Mutating a helical minibinder against a DUF5678 protein

The surface this binder covers is a patchwork of helices, strands and loops on a DUF5678 domain-containing protein from Candidatus Woykebacteria, with aromatic, aliphatic and charged side chains intermixed. The binder has 94 residues and two main helices. Every structure and every change in binding described here comes from computation, not measurement.

Target sequence, possibly one domain of the protein: MPTDSDRDESSAGEDPSRIWTSLAGREEVLSMEQFRVDCEWTSSHYRELQGQYPRCWVAVYQGQVVATNKRDQASLIRTLQSKGLPLEQVVVRYIHAKGEGRSQILLRAA

Starting binder: NLLKLLKKQMKKIVKKYEYEIKIAKKEYKAAKKEIRNNPNLSEEDKKEYIKIAKQEYNWLVLRFRILIKKVKIKYKKGKKILKALEKAEKKKKQ

Here is the predicted structure of the unmutated complex.
């Protein structure tokens, strides 16, 4: 890691300025942007989803429905965990049947 | 001091995520009110839809809590590295 050697310029895989910037770094920004895109995808395709998955919990990841569950959200979450998906990046939403009420909590990007 | 700046940045990010949880709660409360005031829903449907809205809210809270945990882990890792670099810099000056 850190050394007292003359090799400081070649040994810095852990550059302090890179570490400092990486707390709010590119990886986190891209992850939040992908989640926002998936929220927008889900919203713009909601009517199509209502035809395919009425009264169903769906999980959207990277522009695709990756899991569904007709019974409950907890079972869907267990499926996501078994698939090894990063839970914080998955959009989980309930799809109401056409003509039913809708939740308004959706799609706030972080 | 880099350690102090790192901690300040971590706290700023955590506060941002905590604010998002607060907004999600306000949105849930608004959705619940809208459902309760919907004349086209039976009382049974209102109870079911409020339960669904609460579950969606709970999912958002879970997401932000995972994000908070991740930034704290990165902070702990970065703090460890910065302390090691500061110790090495002290030895170099001696």
């Amino acid at each position: 890691m850190p050394t007292d050697s003359d090799r400081d310029e070649s040994s810095a895989g852990e550059d302090p300025s890179r570490i400092w910037t990486s707390l709010a770094g590119r990886e986190e920004v891209l992850s939040m942007e992908q989640f926002r895109v998936d929220c927008e995808w889900t919203s713009s395709h909601y009517r199509e989803l209502q035809g395919q998955y009425p009264r169903c919990w769906v999980a959207v990841y990277q522009g695709q429905v990756v899991a569904t569950n007709k019974r409950d959200q907890a079972s869907l979450i267990r499926t996501l965990q078994s698939k090894g998906l990063p839970l914080e990046q998955v959009v989980v939403r309930y799809i109401h049947a056409k003509g039913e009420g809708r939740s308004q909590i959706l799609l706030r990007a972080a | 001091n880099l350690l102090k700046l790192l901690k300040k940045q971590m706290k700023k990010i955590v506060k941002k995520y905590e604010y998002e949880i607060k907004i999600a709660k306000k949105e849930y409360k608004a959705a619940k009110k809208e459902i309760r005031n919907n004349p086209n829903l039976s009382e049974e449907d209102k109870k079911e839809y409020i339960k669904i809205a609460k579950q969606e809210y709970n999912w958002l809270v879970l997401r932000f809590r995972i994000l908070i945990k991740k930034v704290k882990i990165k902070y702990k890792k970065g703090k460890k590295i910065l302390k090691a670099l500061e110790k090495a810099e002290k030895k170099k000056k001696q």

All mutations are in the binder. Each variant is built on the running best, initially the starting binder, and compared with it.

What does L85N, late in the second helix, do?

Prediction: Binding is essentially unchanged, and the mutation is not kept. Neither leucine nor the polar asparagine holds a steady contact with the target, which may explain why the swap matters little even though the binder shifts.

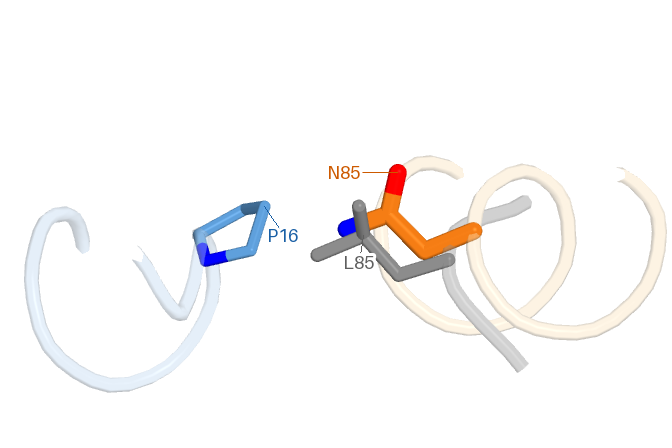
L85N near target Pro16, with the old binder laid onto the new pose; in the close-ups, old side chains are gray, new ones orange and target residues blue. These views use one predicted model apiece and draw its polar contacts as dashes; the text follows the consensus of the predictions, so the two can differ.

And L85A, at the same position?

Prediction: Affinity is again expected to stay level. Alanine makes no steady contact either, so this position seems not to need a large hydrophobic side chain. The starting binder remains the running best.

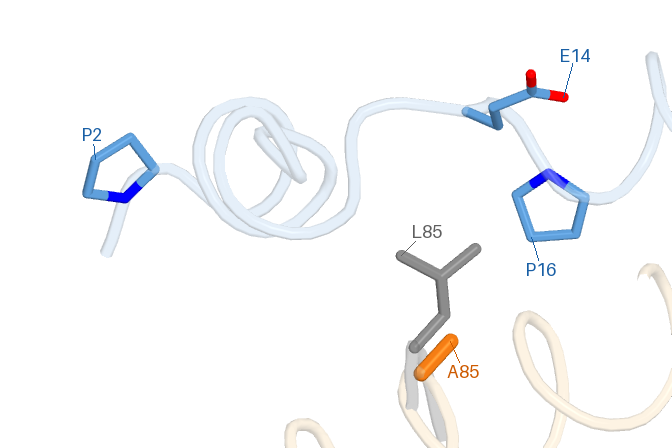
L85A with target Pro2, Glu14 and Pro16.

How does the binder respond to E27Y, R63D and V71A together?

Prediction: Binding is greatly reduced, and no reliable bound arrangement emerges. Binder Arg63 originally rests against target Phe35 and Glu88 and hydrogen-bonds to the Glu88 backbone. Aspartate would put a short, negative side chain beside that glutamate, a plausible cause. However, binder Glu27, against target Arg108, and Val71, grazing target Leu23, change too.

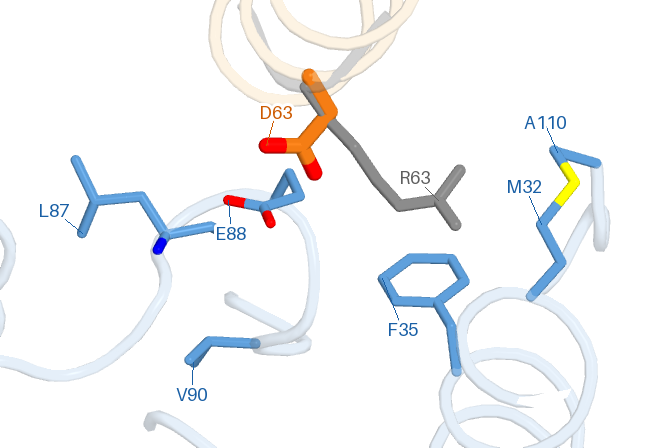
R63D laid onto the earlier pose, with target Phe35, Leu87, Glu88 and Val90.

What about L82H, in the second helix?

Prediction: Binding holds about steady, and the mutation is set aside. Neither residue engages the target consistently. Elsewhere, binder Trp59 gives up target Leu87 and its hydrogen bond to the Val90 backbone while picking up Phe35 and Val91.

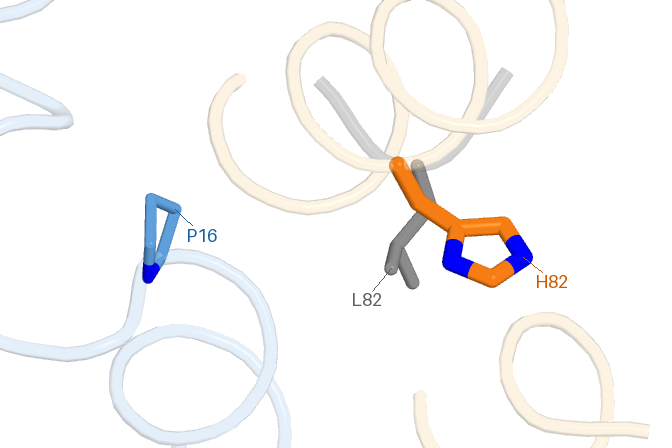
L82H with target Pro16.

What follows from combining Y17F, E27I and E56R?

Prediction: The trio is expected to reduce affinity severely, leaving the binder's placement uncertain. Binder Glu56 normally lies against target Trp57 and Leu106 and hydrogen-bonds to the Tyr94 backbone. Arginine is longer and a hydrogen-bond donor, so it probably cannot fill that role. Binder Tyr17, on target Met32, and Glu27, on target Arg108, are also replaced, so the blame cannot be assigned.

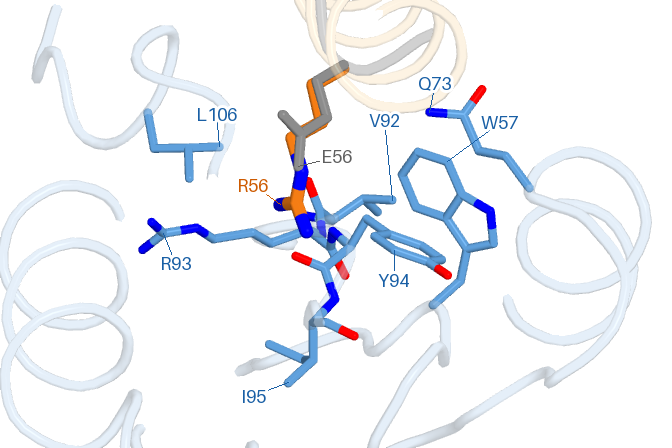
E56R laid onto the earlier pose, with target Trp57, Arg93, Tyr94 and Leu106.

How do I23Q, E27L and I52W fare?

Prediction: Binding falls sharply. Binder Gln23 loses isoleucine's contact with target Arg108, while Leu27 keeps Arg108 and adds Ala109. Trp52 meets target Trp57 and Tyr94 as isoleucine does, but the binder moves and its Trp59 leaves target Leu87. The bulky new ring may be levering it out of place, though this variant cannot establish that.

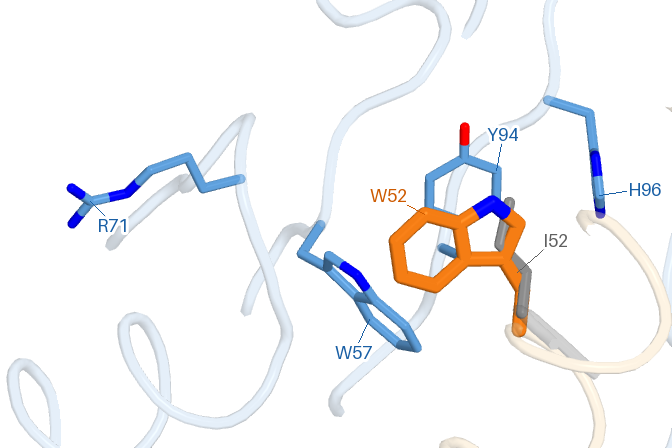
I52W with target Trp57, Arg71, Tyr94 and His96.

What is the effect of W59F, midway along the second helix?

Prediction: Binding is improved, and this variant becomes the running best. Tryptophan lies among target Ile77, Leu87, Val90 and Val92 and hydrogen-bonds to the Val90 backbone. Phenylalanine retains Ile77 and Val92 but cannot make that bond. The contacts alone do not explain the gain; perhaps a smaller, wholly nonpolar ring sits more comfortably in this greasy patch.

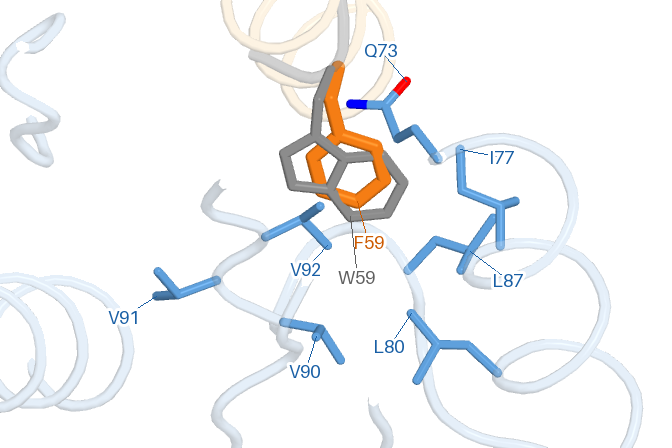
W59F with target Ile77, Leu87, Val90 and Val92.

Does L6M, early in the first helix, make a difference?

Prediction: Affinity hardly moves, so leucine stays. Leucine touches target Ile19, Trp20 and Leu23, whereas the more flexible methionine keeps only Trp20 as the binder shifts. This end of the interface seems to tolerate some rearrangement.

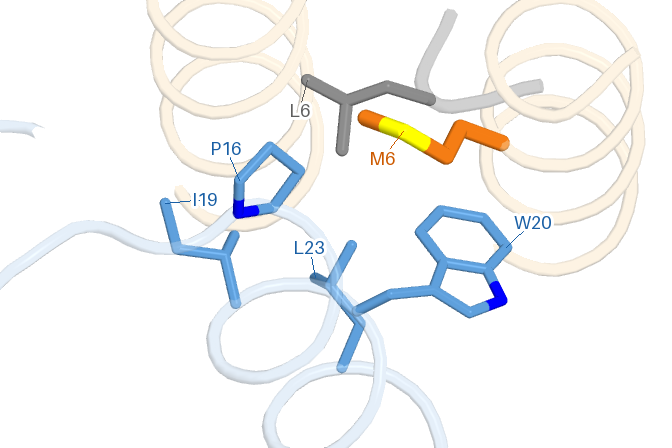
L6M with target Ile19, Trp20 and Leu23.

What comes of E34H, farther along that helix?

Prediction: Binding is about the same, and the mutation is dropped. Glutamate's hydrogen bond to target Ser103 disappears, and histidine finds no lasting partner. Target Glu28 also trades a salt bridge with binder Lys74 for a hydrogen bond with binder Tyr17. The bond to Ser103 appears dispensable.

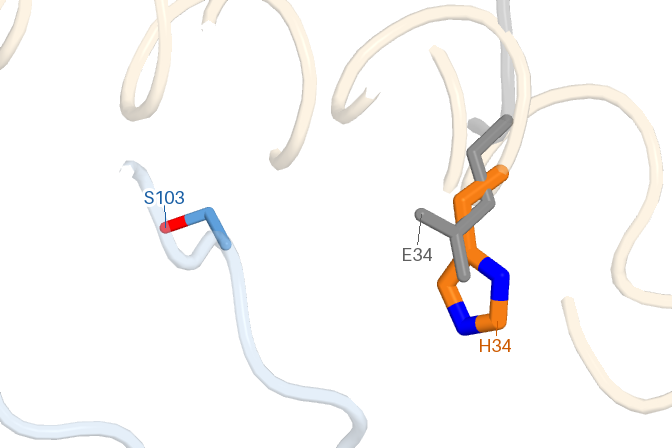
E34H with target Ser103.

What happens with E27L, L41R and L67I?

Prediction: Affinity is expected to remain similar, so none is retained. Binder Leu27 gives up glutamate's salt bridge with target Arg108. Arg41, in the binder's loop, gains a hydrogen bond to the target Glu100 backbone, and Ile67 adds target Glu28 to the Glu88 contact that leucine makes. These may offset one another. The result also hints that E27L is not the main liability when combined with I23Q and I52W.

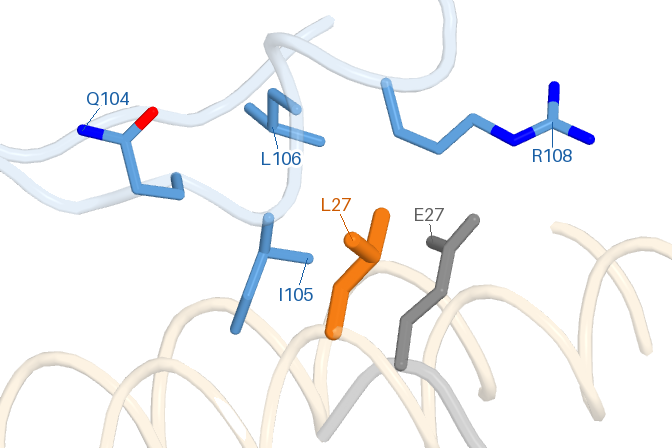
E27L with target Gln104, Ile105, Leu106 and Arg108.

Where do I13Y, E34K and Y75E leave the design?

Prediction: Binding is effectively unchanged, and the running best stands. The binder shifts, with its larger Tyr13 meeting target Gly25 and Glu28 in place of Leu23 and Ala24. Binder Lys34 loses the bond to target Ser103, as histidine does, and Glu75 gives up tyrosine's faint contact with target Leu23.

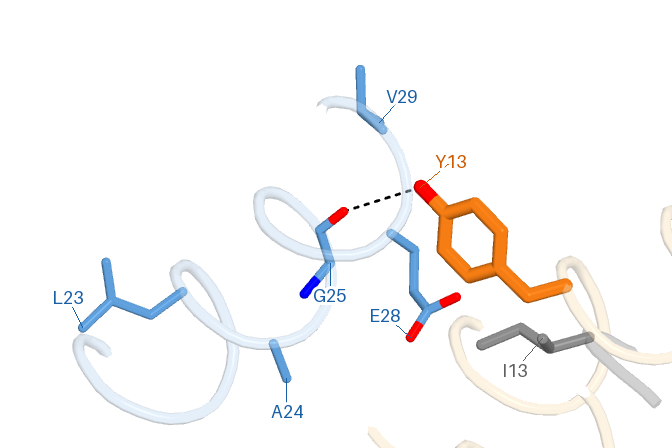
I13Y with target Leu23, Ala24, Gly25 and Glu28.

What do Y28S, I52G and L85N do together?

Prediction: A large drop in affinity is expected. Binder Gly52 has no side chain to cover target Trp57 and Tyr94, and Ser28 only brushes target Ile105, against which tyrosine packs. Binder Glu56 also leaves Trp57. Since L85N alone is neutral in the starting binder, lost packing at the other positions is the likelier cause, perhaps compounded by glycine loosening the helix.

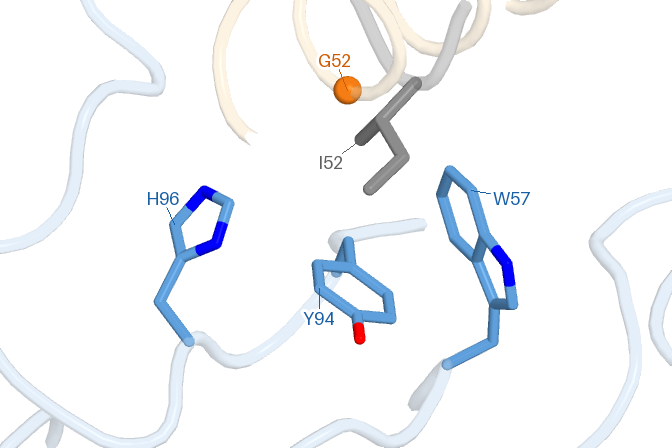
I52G with target Trp57, Tyr94 and His96.

What is the outcome of L2Y, E27Q and L85A?

Prediction: This set is expected to enhance affinity, and all three join W59F in the running best. The new side chains themselves only graze the target: Tyr2 at Thr21, Gln27 at Ile105 and Leu106, and Ala85 at Ser17. Leucine's packing on target Pro16 and glutamate's salt bridge with target Arg108 are gone. The binder resettles, however, so that its Gln9 hydrogen-bonds to the target Leu23 backbone and its Met10 packs on that leucine. This new seating may explain the gain, which cannot be credited to any one mutation.

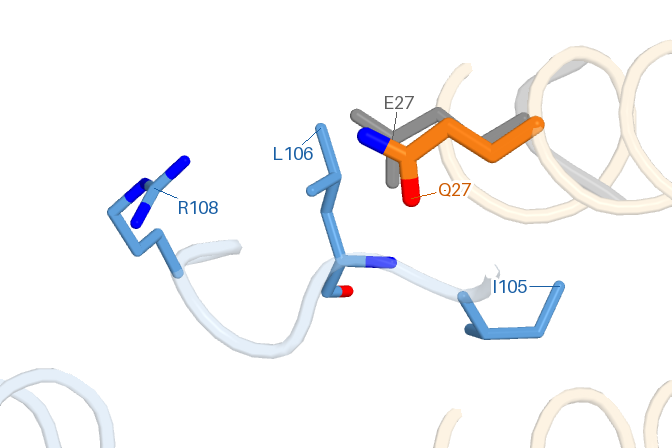
E27Q with target Ile105, Leu106 and Arg108.

How does the design take A53G, R63K and F64I?

Prediction: Binding is strongly reduced. Binder Gly53 loses alanine's contact with target Ile105. Lys63 still lies against target Phe35 and Glu88, but its hydrogen bond goes to the backbone of Val90 instead of Glu88. Position 64 has no steady partner before or after. The binder shifts and its Gln9 leaves target Ser22 and Leu23, suggesting that modest changes in the second helix can unseat the first.

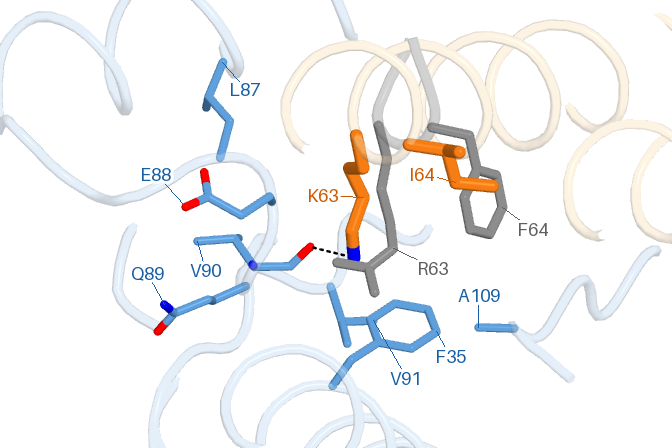
R63K and F64I with target Phe35, Glu88, Gln89 and Val90.

What results from Y28F, K29L and F59H?

Prediction: Affinity is expected to decline. Binder His59 keeps target Val92 but loses Ile77 and Leu87, both of which phenylalanine touches in the running best. A smaller, more polar ring probably suits this hydrophobic patch less well, although it is not tested alone. Binder Phe28 packs on target Leu106 where tyrosine skims Ile105, and position 29 stays out of steady contact.

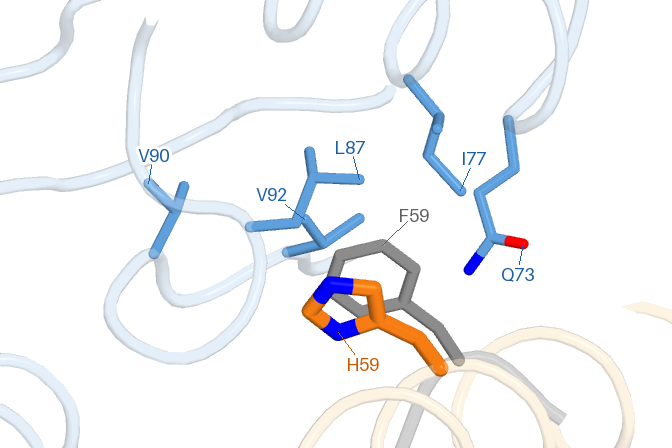
F59H with target Ile77, Leu87 and Val92.

What does I73A, in the second helix, change?

Prediction: There is no appreciable change in binding, and isoleucine is retained. Neither side chain makes steady contact with the target, so trimming it presumably costs the interface little.

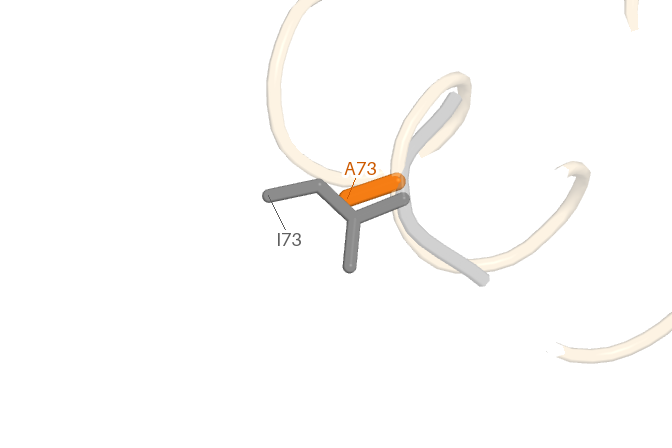
I73A, with no target residue close enough to be drawn.

How do Q55L, R63W and A85L turn out?

Prediction: Binding is reduced by a wide margin. Binder Leu55 preserves glutamine's contacts with target Trp57 and Gln73, and Leu85 reaches target Glu14. Trp63 keeps arginine's partners and adds target Met32, but removes the positive charge beside Glu88. The binder moves, and its Gln9 and Met10 lose their gains around target Leu23. The extra bulk may cost more in seating than it earns locally, though no single cause is isolated.

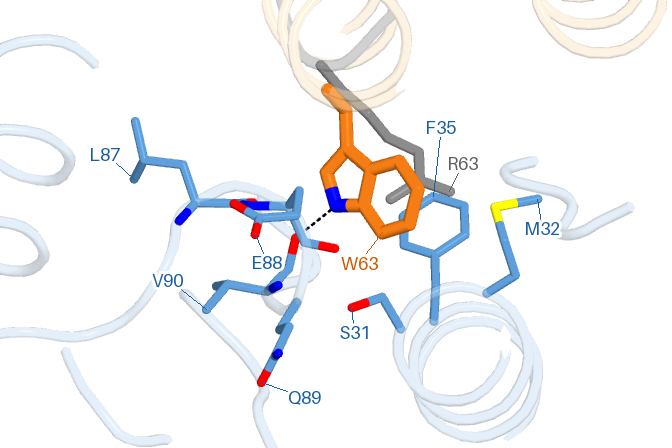
R63W with target Met32, Phe35 and Glu88.

What about K11E, in the first helix?

Prediction: Binding stays about level, and the mutation is not adopted. Neither residue holds a target contact, which probably makes the charge reversal easy to absorb. Binder Glu56 loses a hydrogen bond to target Ser103 at no evident cost.

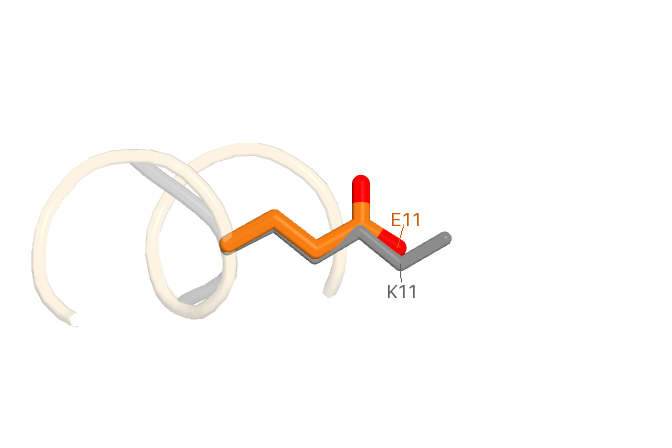
K11E, with no target residue near enough to show.

The overall best carries L2Y, E27Q, W59F and L85A. Its predicted binding is improved over the start, and its interface is modelled with confidence.

Final binder: NYLKLLKKQMKKIVKKYEYEIKIAKKQYKAAKKEIRNNPNLSEEDKKEYIKIAKQEYNFLVLRFRILIKKVKIKYKKGKKILKAAEKAEKKKKQ

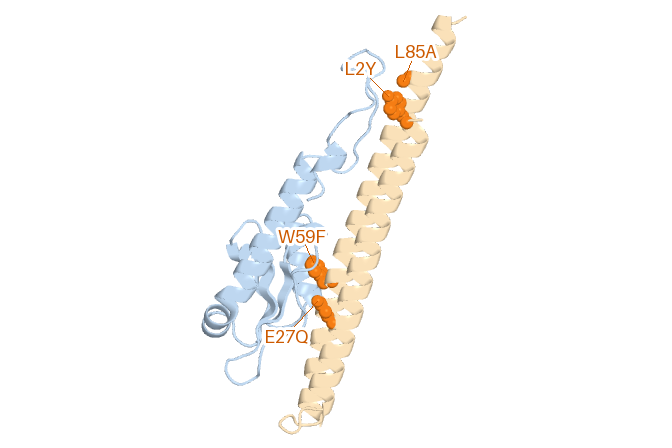
The final complex, with the target pale blue, the binder pale orange and side chains that differ from the start as orange spheres.

What, then, does this target want? The predictions favor an interface carried by the binder's second helix. Position 59 does best with phenylalanine against target Ile77, Leu87 and Val92, the only improvement traced to a single mutation. They also favor keeping the medium-sized Ile52 on target Trp57 and Tyr94, Ala53 on target Ile105, the hydrogen-bond acceptor Glu56 at the target Tyr94 backbone, and the long, positive Arg63 by target Phe35 and Glu88, though these are only ever changed alongside other positions.

In the best model, binder Lys70 and Lys74 pair with target Glu88 and Glu28. Binder Leu6, Met10 and Ile13 cover target Leu23, while Gln9 hydrogen-bonds to the neighboring backbone. Binder positions 11, 34, 73, 82 and 85 appear tolerant. The predictions argue against sets of mutations that put glycine at 52 or 53, tryptophan at 52, histidine at 59 or arginine at 56, or that replace Arg63.